The target was a STAS domain-containing protein from an unclassified Neptuniibacter, possibly a single domain of it.

Target sequence: MIQTHLNQDNQELTISIGERFDYSIHKAFRDAYRDIKTPRTNIAINLSSTKFIDSSALGMLLIAKEHVENINGKVTLVRPSETALRILKLANFDQLFKVV

Starting nanobody (VHH), numbered sequentially along the chain: QVQLQESGGGLVQAGGSLRLSCAASGRTSSIYAMGWFRQAPGKEREFVATIIWSDGSTYYTDSVKGRFTISRDNAKNTVYLQMNSLKPDDTAVYYCAADDMGGKYLEFDIAYDYWGQGTQVTVSS

Predicted complex (target, then binder):
Amino acid sequence: MIQTHLNQDNQELTISIGERFDYSIHKAFRDAYRDIKTPRTNIAINLSSTKFIDSSALGMLLIAKEHVENINGKVTLVRPSETALRILKLANFDQLFKVV
Amino acid sequence: QVQLQESGGGLVQAGGSLRLSCAASGRTSSIYAMGWFRQAPGKEREFVATIIWSDGSTYYTDSVKGRFTISRDNAKNTVYLQMNSLKPDDTAVYYCAADDMGGKYLEFDIAYDYWGQGTQVTVSS
């Protein structure tokens, strides 16, 4: 499942991903950020509960990055598990995203 | 919100032609691109063609180049897929898709938020 929280004080949207990050959450994930238009809004994608991540999810991250960069914001990947981090590093996503 | 309705599917003999239509309704002024995907039984959904609404640029998967042509009618918010020289391997459900956010990953289904219910194309040998 997906949960969202927008902190308007610092212009940061947090999108918390559940156990599976794959195409099954595609619409919910795009809906979480599609209406964010305020310049310099950042998105934090919380992966702390995520146990599975696949190639569809990697593509979804790239598309979200493209959207946020068009409004001069940044996307940060937060607390990926050891398994998720390995997949992200194999795809060189630690070169494309800030991972904390 | 955008709604998409496909039409024009059917049964055709190999070597024949069909023209698919997809009419968009709702918040159509936000559409950046519209395209077609297809799914044969037991296979993954695959990209067929897309057209960029602003400049008419078109993109095709290799297996349909020279046989299929995507076009648009902006006044009707409709895209068309002209399918010529059809082969049995073209048999699939064809889905119309629309993207209203813009971007460069339009050959992938994850770039599109709105989908039609599909129209069956069956090509007999």

All structures and outcomes were computed by comparing predicted complexes, and none was measured.

Step 1 made the edits M101F/G103S/A111P in the binder's CDR3. M101 had packed against the target's R30, Y33, R34 and H67, G103 had grazed its E66, and the A111 backbone had hydrogen-bonded to its R30. The combination was predicted to be strongly unfavorable for binding, and the starting design was retained. No reliable pose emerged. Each edit added bulk or restricted the backbone, so the loop may have lost its shape, but no single edit could be blamed.

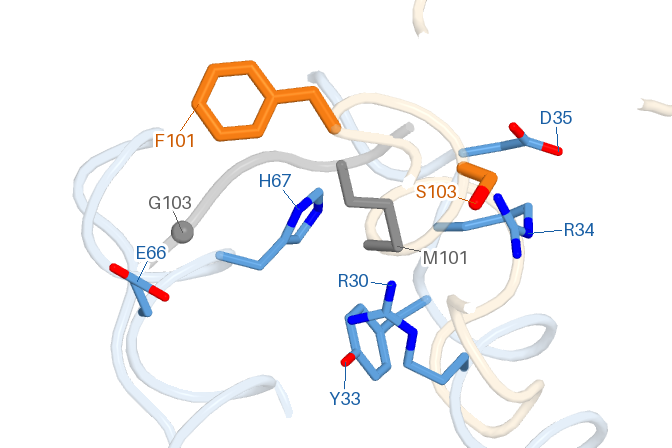
M101F/G103S laid onto the earlier pose near target R30, Y33, R34, E66 and H67, with old side chains in gray, new ones in orange and target residues in blue. Each close-up shows one of several predicted models, with close polar atoms joined by dashes; only those that persist from model to model count as bonds in the text.

Step 2 introduced K104S/F108M/I110F, also in CDR3. The K104 backbone had hydrogen-bonded to target E66, and F108 had lacked a stable contact. I110 had nestled among target Y23, H26, G59, M60 and I63, with a backbone hydrogen bond to H26. Predicted affinity was severely compromised, and the edits were dropped. The variant could not be placed with confidence. A phenyl ring may have been too large for the space around position 110, although the other edits could also have contributed.

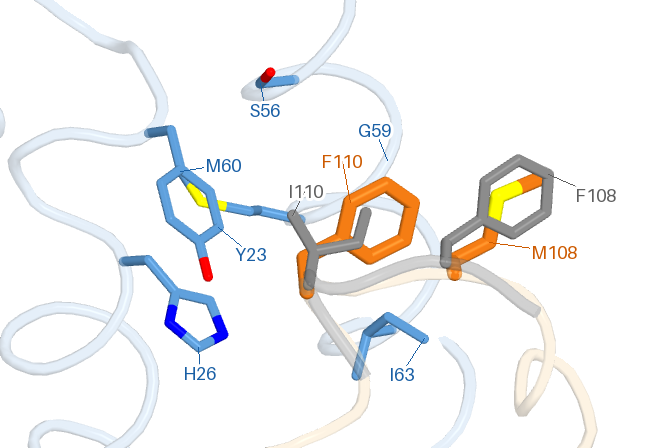
I110F/F108M beside target Y23, H26, S56, G59, M60 and I63.

Step 3 tested M101Y/Y105H/Y112R. M101 had lain against target R30, Y33, R34 and H67, Y105 had covered L62 and I63 on a target helix, and Y112 had only brushed target H26. The predicted change in binding was a large decrease, so the starting design stayed. The binding geometry was uncertain. Histidine plausibly covered the aliphatic patch less well, and the new arginine added positive charge near a basic part of the target, but these effects were not separated.

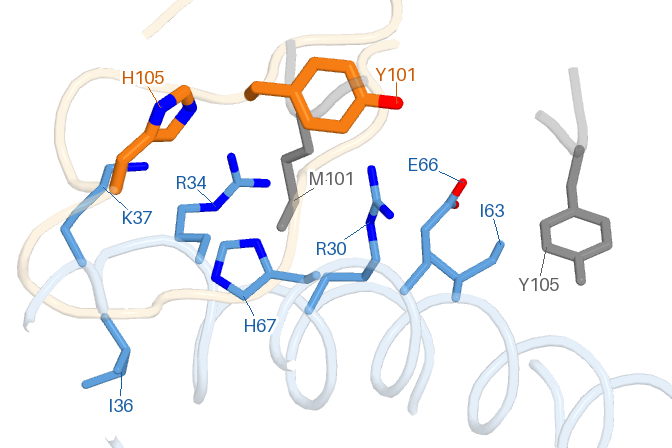
M101Y/Y105H overlaid on the earlier pose, with target R30, R34, I63, E66 and H67.

Step 4 made Y105F alone, removing the hydroxyl from the ring that had rested on target L62 and I63. The variant's predicted affinity for the target decreased, and it was not kept. No dependable pose was obtained. Phenylalanine would ordinarily suit such nonpolar neighbors, so the contacts did not explain the loss.

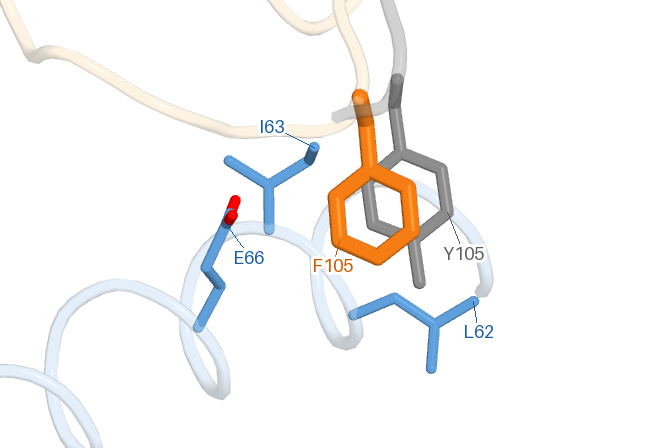
Y105F next to target L62, I63 and E66.

Step 5 introduced K104H, at a residue that had bonded to target E66 through its backbone. Built from the best design so far, the variant was predicted to be neither a stronger nor a weaker binder, and lysine was kept. H104 preserved the backbone hydrogen bond and formed another to E66. The backbone interaction probably did not depend on lysine, and the added bond brought no evident benefit.

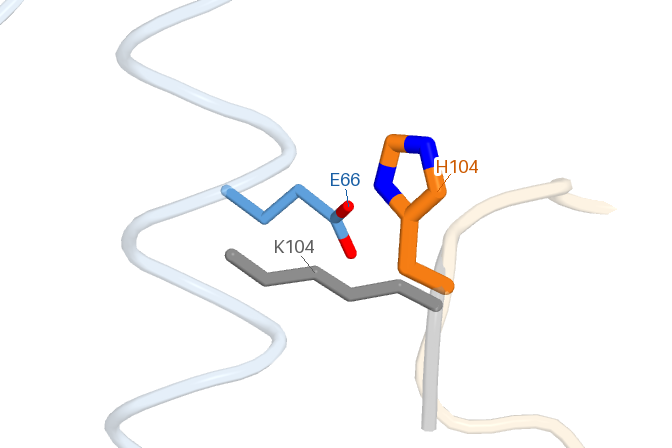
K104H beside target E66.

Step 6 combined D99G/Y105F/Y114F in CDR3. D99 had formed a salt bridge with target R30, Y105 had packed on target L62 and I63, and Y114 had hydrogen-bonded to target R34. The set was predicted to be highly unfavorable for binding and was discarded. It gave no trustworthy pose. The drop exceeded that of Y105F alone, suggesting that the starting pose relied on the carboxylate, the Y114 hydroxyl or both to engage the target's arginines.

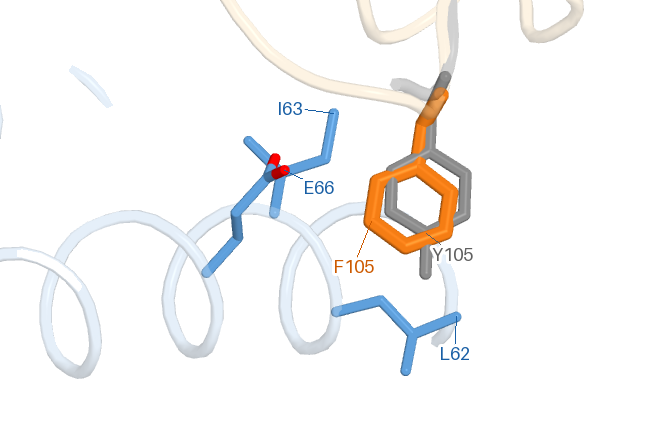
Y105F, one edit of this set, with target L62, I63 and E66.

Step 7 tested A111P by itself, where the alanine backbone had hydrogen-bonded to target R30. Modelled affinity was badly compromised, and alanine remained. The complex had no well-defined arrangement. Proline lacks an amide hydrogen and restricts backbone angles, which may have distorted the loop immediately beside the closely packed I110. This edit could have been enough to account for step 1.

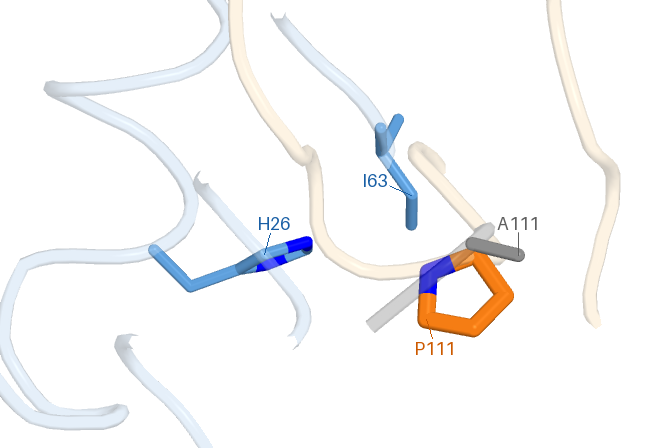
A111P superimposed on the earlier pose near target H26 and I63.

Step 8 made D100E/G103N/I110M. CDR3 residue D100 had paired with target R34, G103 had lightly touched target E66, and I110 had filled the space among target Y23, H26, G59, M60 and I63. Computed binding showed a large decrease, and the edits were not adopted. The pose was unresolved. Charge and nonpolar character were conserved, so shape was the likelier problem, whether from a longer acid, a lost glycine or an unbranched side chain at 110.

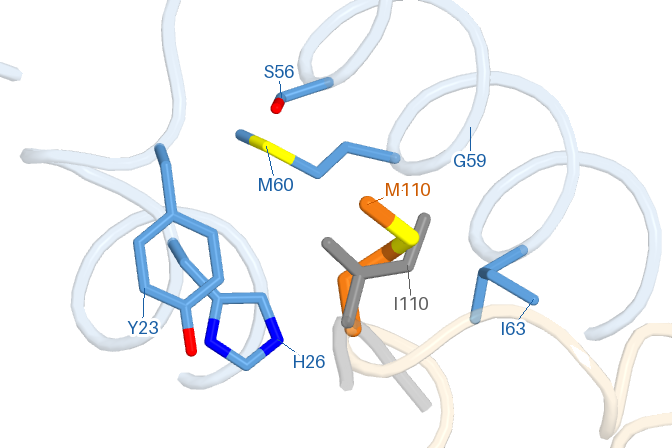
I110M among target Y23, H26, S56, G59, M60 and I63.

Step 9 introduced G102R at a CDR3 glycine that had made only glancing contact with target E66. The variant's predicted affinity fell sharply, leaving the starting design in place. No convincing pose was found. Arginine may have been repelled by the target's nearby R34 and K37, or the loop may have needed glycine's flexibility.

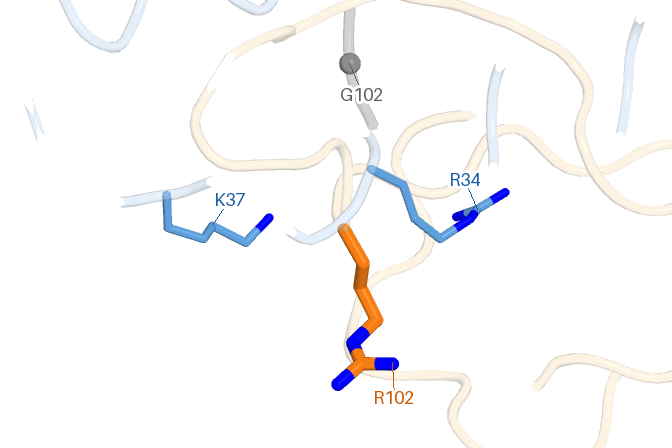
G102R laid onto the earlier pose, with target R34 and K37.

Step 10 tested Y105F/E107Y/I110V. Y105 had contacted target L62 and I63, CDR3 residue E107 had no persistent partner, and I110 had packed on target Y23, H26, G59, M60 and I63. The variant was predicted to be the stronger binder and became the best design so far. F105 retained its packing and also reached target E66, while Y107 made no lasting contact. V110 kept the isoleucine's partners and the backbone hydrogen bond to H26, and the binder's F108 now lay against target G59. The smaller valine may have let the loop settle closer to the helix. Because Y105F alone had been detrimental, the gain apparently required at least one of the other edits.

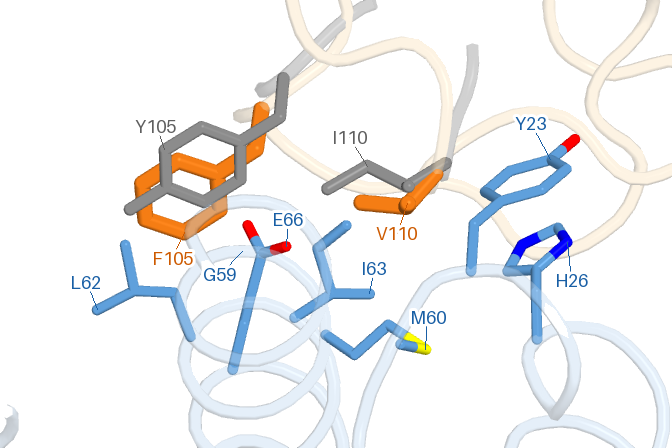
I110V/Y105F against target Y23, H26, G59, M60, L62, I63 and E66.

Step 11 added M101G/F108Y/D113Q to that design. M101 had packed on target R30, Y33, R34 and H67, F108 on target G59 and L62, and CDR3 residue D113 had formed salt bridges with target R30 and R34. The edits were predicted to be favorable for binding and were all carried forward. The pose shifted, leaving G101 and Q113 without stable contacts, while Y108 extended its packing to target L58. The binder lost its D99 and D100 salt bridges to R30 and R34, along with the hydrogen bond from framework R45 to target Y23. Framework E44 gained hydrogen bonds to target S55 but approached the like-charged D54. Better seating on the helix bearing L58, G59 and L62 may have outweighed the lost ion pairs, though no edit could be credited individually.

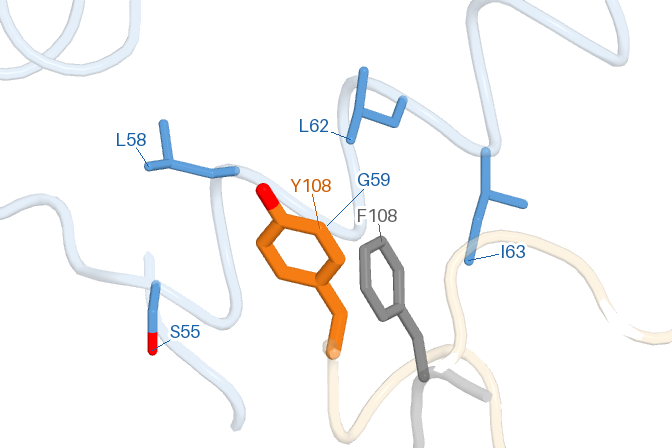
F108Y with target S55, L58, G59, L62 and I63.

Step 12 made K104R. In the shifted pose, K104 had packed against target E66 and formed a salt bridge with it. Predicted affinity was essentially unaltered, and lysine stayed. R104 reproduced both interactions, suggesting that either long, basic side chain could serve this glutamate.

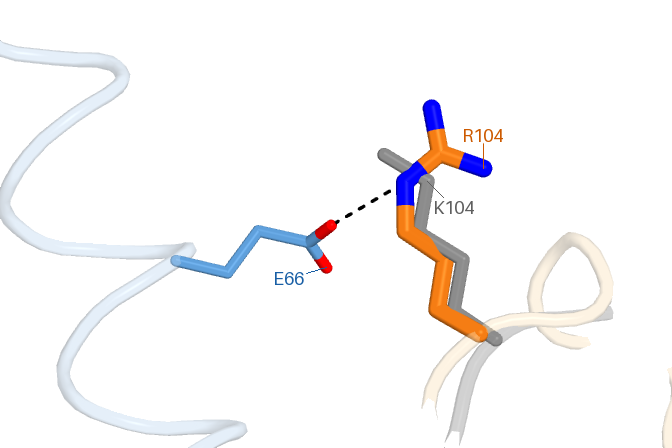
K104R beside target E66.

Step 13 introduced Y108F/V110F/Q113D. Y108 had covered target L58, G59 and L62, V110 had sat among target Y23, H26, S56, G59, M60 and I63, and Q113 had no regular partner. The predicted effect on binding was a steep decrease, and the best design so far was unchanged. No credible pose resulted. Both F108 and D113 had been present in the design adopted at step 10, so crowding by F110 was the most plausible cause, consistent with step 2 but not isolated.

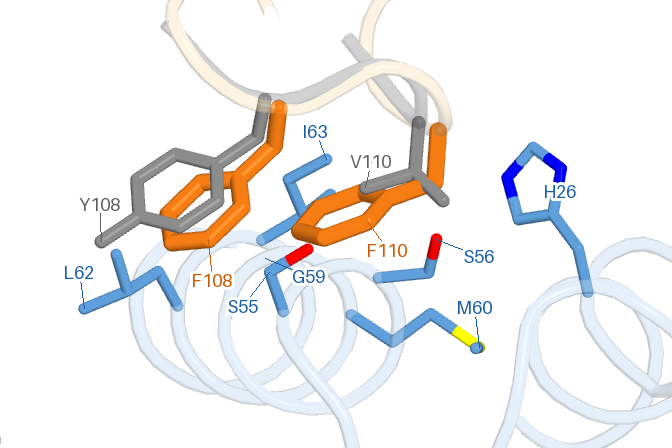
V110F/Y108F overlaid on the earlier pose, with target H26, S56, G59, M60, L62 and I63.

Step 14 tested Y108M alone, replacing the ring that had lain over target L58, G59 and L62. The variant's expected affinity decreased greatly, and tyrosine was retained. Its placement on the target was uncertain. A glycine leaves a flat opening on a helix surface, which a rigid ring probably covered better than a flexible methionine could.

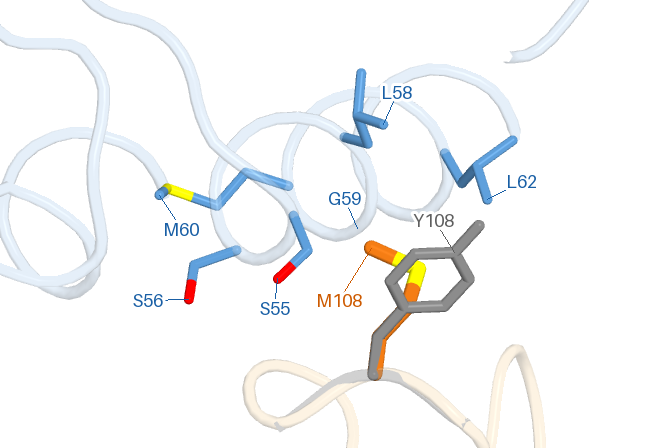
Y108M superimposed on the earlier pose near target S55, L58, G59 and L62.

Step 15 combined K104R/Y108R/D109L. K104 had paired with target E66, and Y108 had packed on target L58, G59 and L62. CDR3 residue D109 had rested against target Y23 and hydrogen-bonded to target S56. Relative to the best design so far, the variant was predicted to be a much weaker binder and was set aside. It had no reliable pose. Since K104R alone had been neutral, the likely causes were a charge placed on the nonpolar patch, the loss of the aspartate's hydrogen bond, or both.

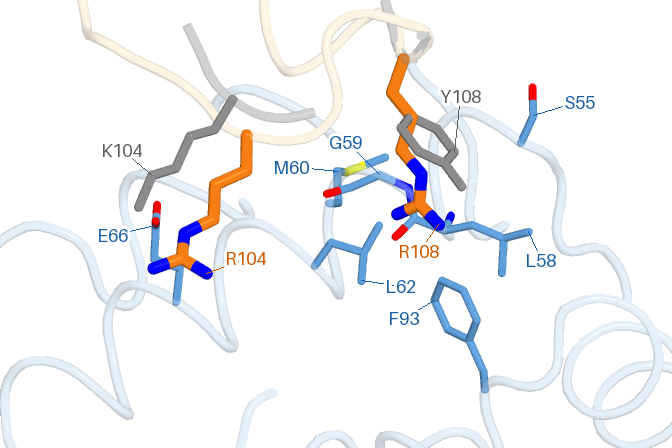
Y108R/K104R laid onto the earlier pose, with target L58, G59, L62, E66 and F93.

Step 16 made Q113D alone, restoring the original aspartate where glutamine had made no consistent target contact. The edit was predicted to be favorable for binding and was carried forward. D113 also lacked a stable contact, so direct interactions did not explain the gain. Longer-range attraction to the target's R30 was one possibility. The result suggested that the benefit in step 11 had come from M101G, F108Y or both.

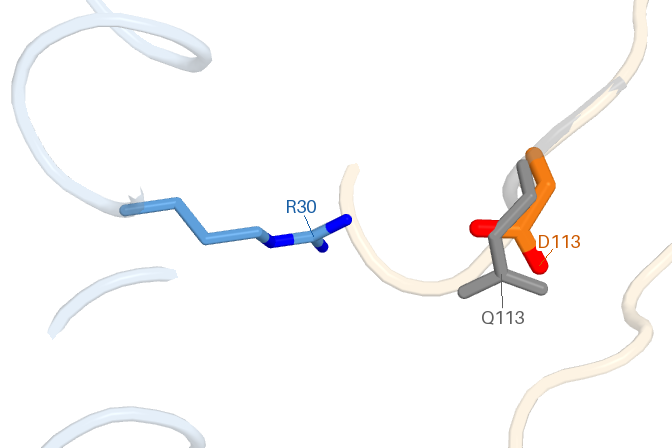
Q113D near target R30.

Step 17 introduced Y108W, where tyrosine had packed on target L58, G59 and L62. Predicted affinity was heavily compromised, and the edit was rejected. W108 kept those partners and also touched target S55, while the binder's V110 gained a backbone hydrogen bond to target H26. These added contacts did not account for the decline, although the larger indole may have fitted the site less comfortably.

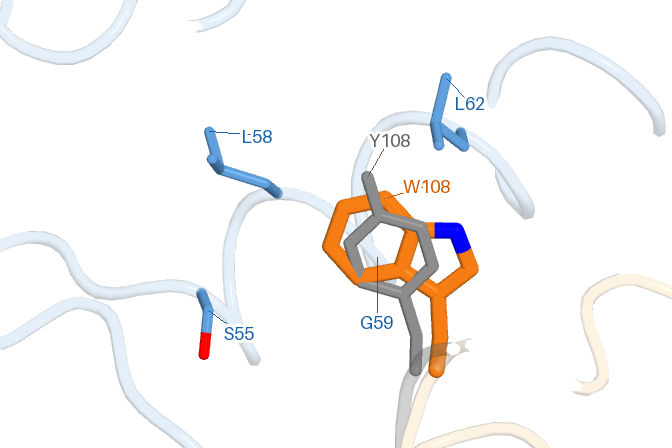
Y108W against target S55, L58, G59 and L62.

The best design overall came from step 16 and carried M101G/Y105F/E107Y/F108Y/I110V relative to the start. It was predicted to bind far better than the starting nanobody, with moderate confidence in the modelled interface.

Final sequence: QVQLQESGGGLVQAGGSLRLSCAASGRTSSIYAMGWFRQAPGKEREFVATIIWSDGSTYYTDSVKGRFTISRDNAKNTVYLQMNSLKPDDTAVYYCAADDGGGKFLYYDVAYDYWGQGTQVTVSS

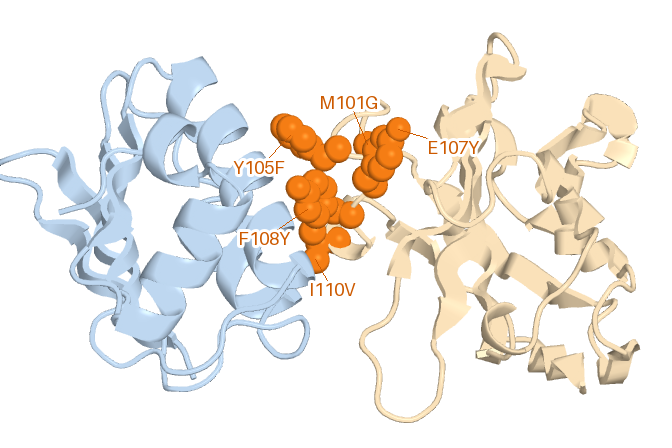
The whole final complex, with the target in pale blue, the binder in pale orange and side chains that differ from the start as orange spheres.

For this target, the predictions favored a CDR3 that laid compact nonpolar and aromatic side chains along the helix spanning target S55 to E66. Binder position 110 was best served by a small branched residue, with valine packing on target Y23, H26, S56, G59 and M60 and forming a backbone hydrogen bond to R30. Position 108 favored tyrosine over target L58, G59 and L62. Position 105 carried phenylalanine against target L62, I63 and E66, although that edit was beneficial only as part of a combination. Polar contacts flanked this core: lysine or arginine at 104 paired with target E66, and aspartate at 109 met target Y23 and S56. Aspartate was also preferred to glutamine at 113, whereas the original salt bridges to target R30 and R34 were dispensable in the shifted pose. Framework E44 remained close to target D54, a possible repulsion that was not tested.

The predictions argued against methionine or tryptophan at 108 and, in the starting design, against proline at 111 and arginine at 102. Phenylalanine or methionine at 110, arginine at 108 and leucine at 109 also appeared unsuitable, though they were tried only alongside other edits. Overall, the predictions favored a close fit of side-chain size and shape to the helix over simply adding contacts.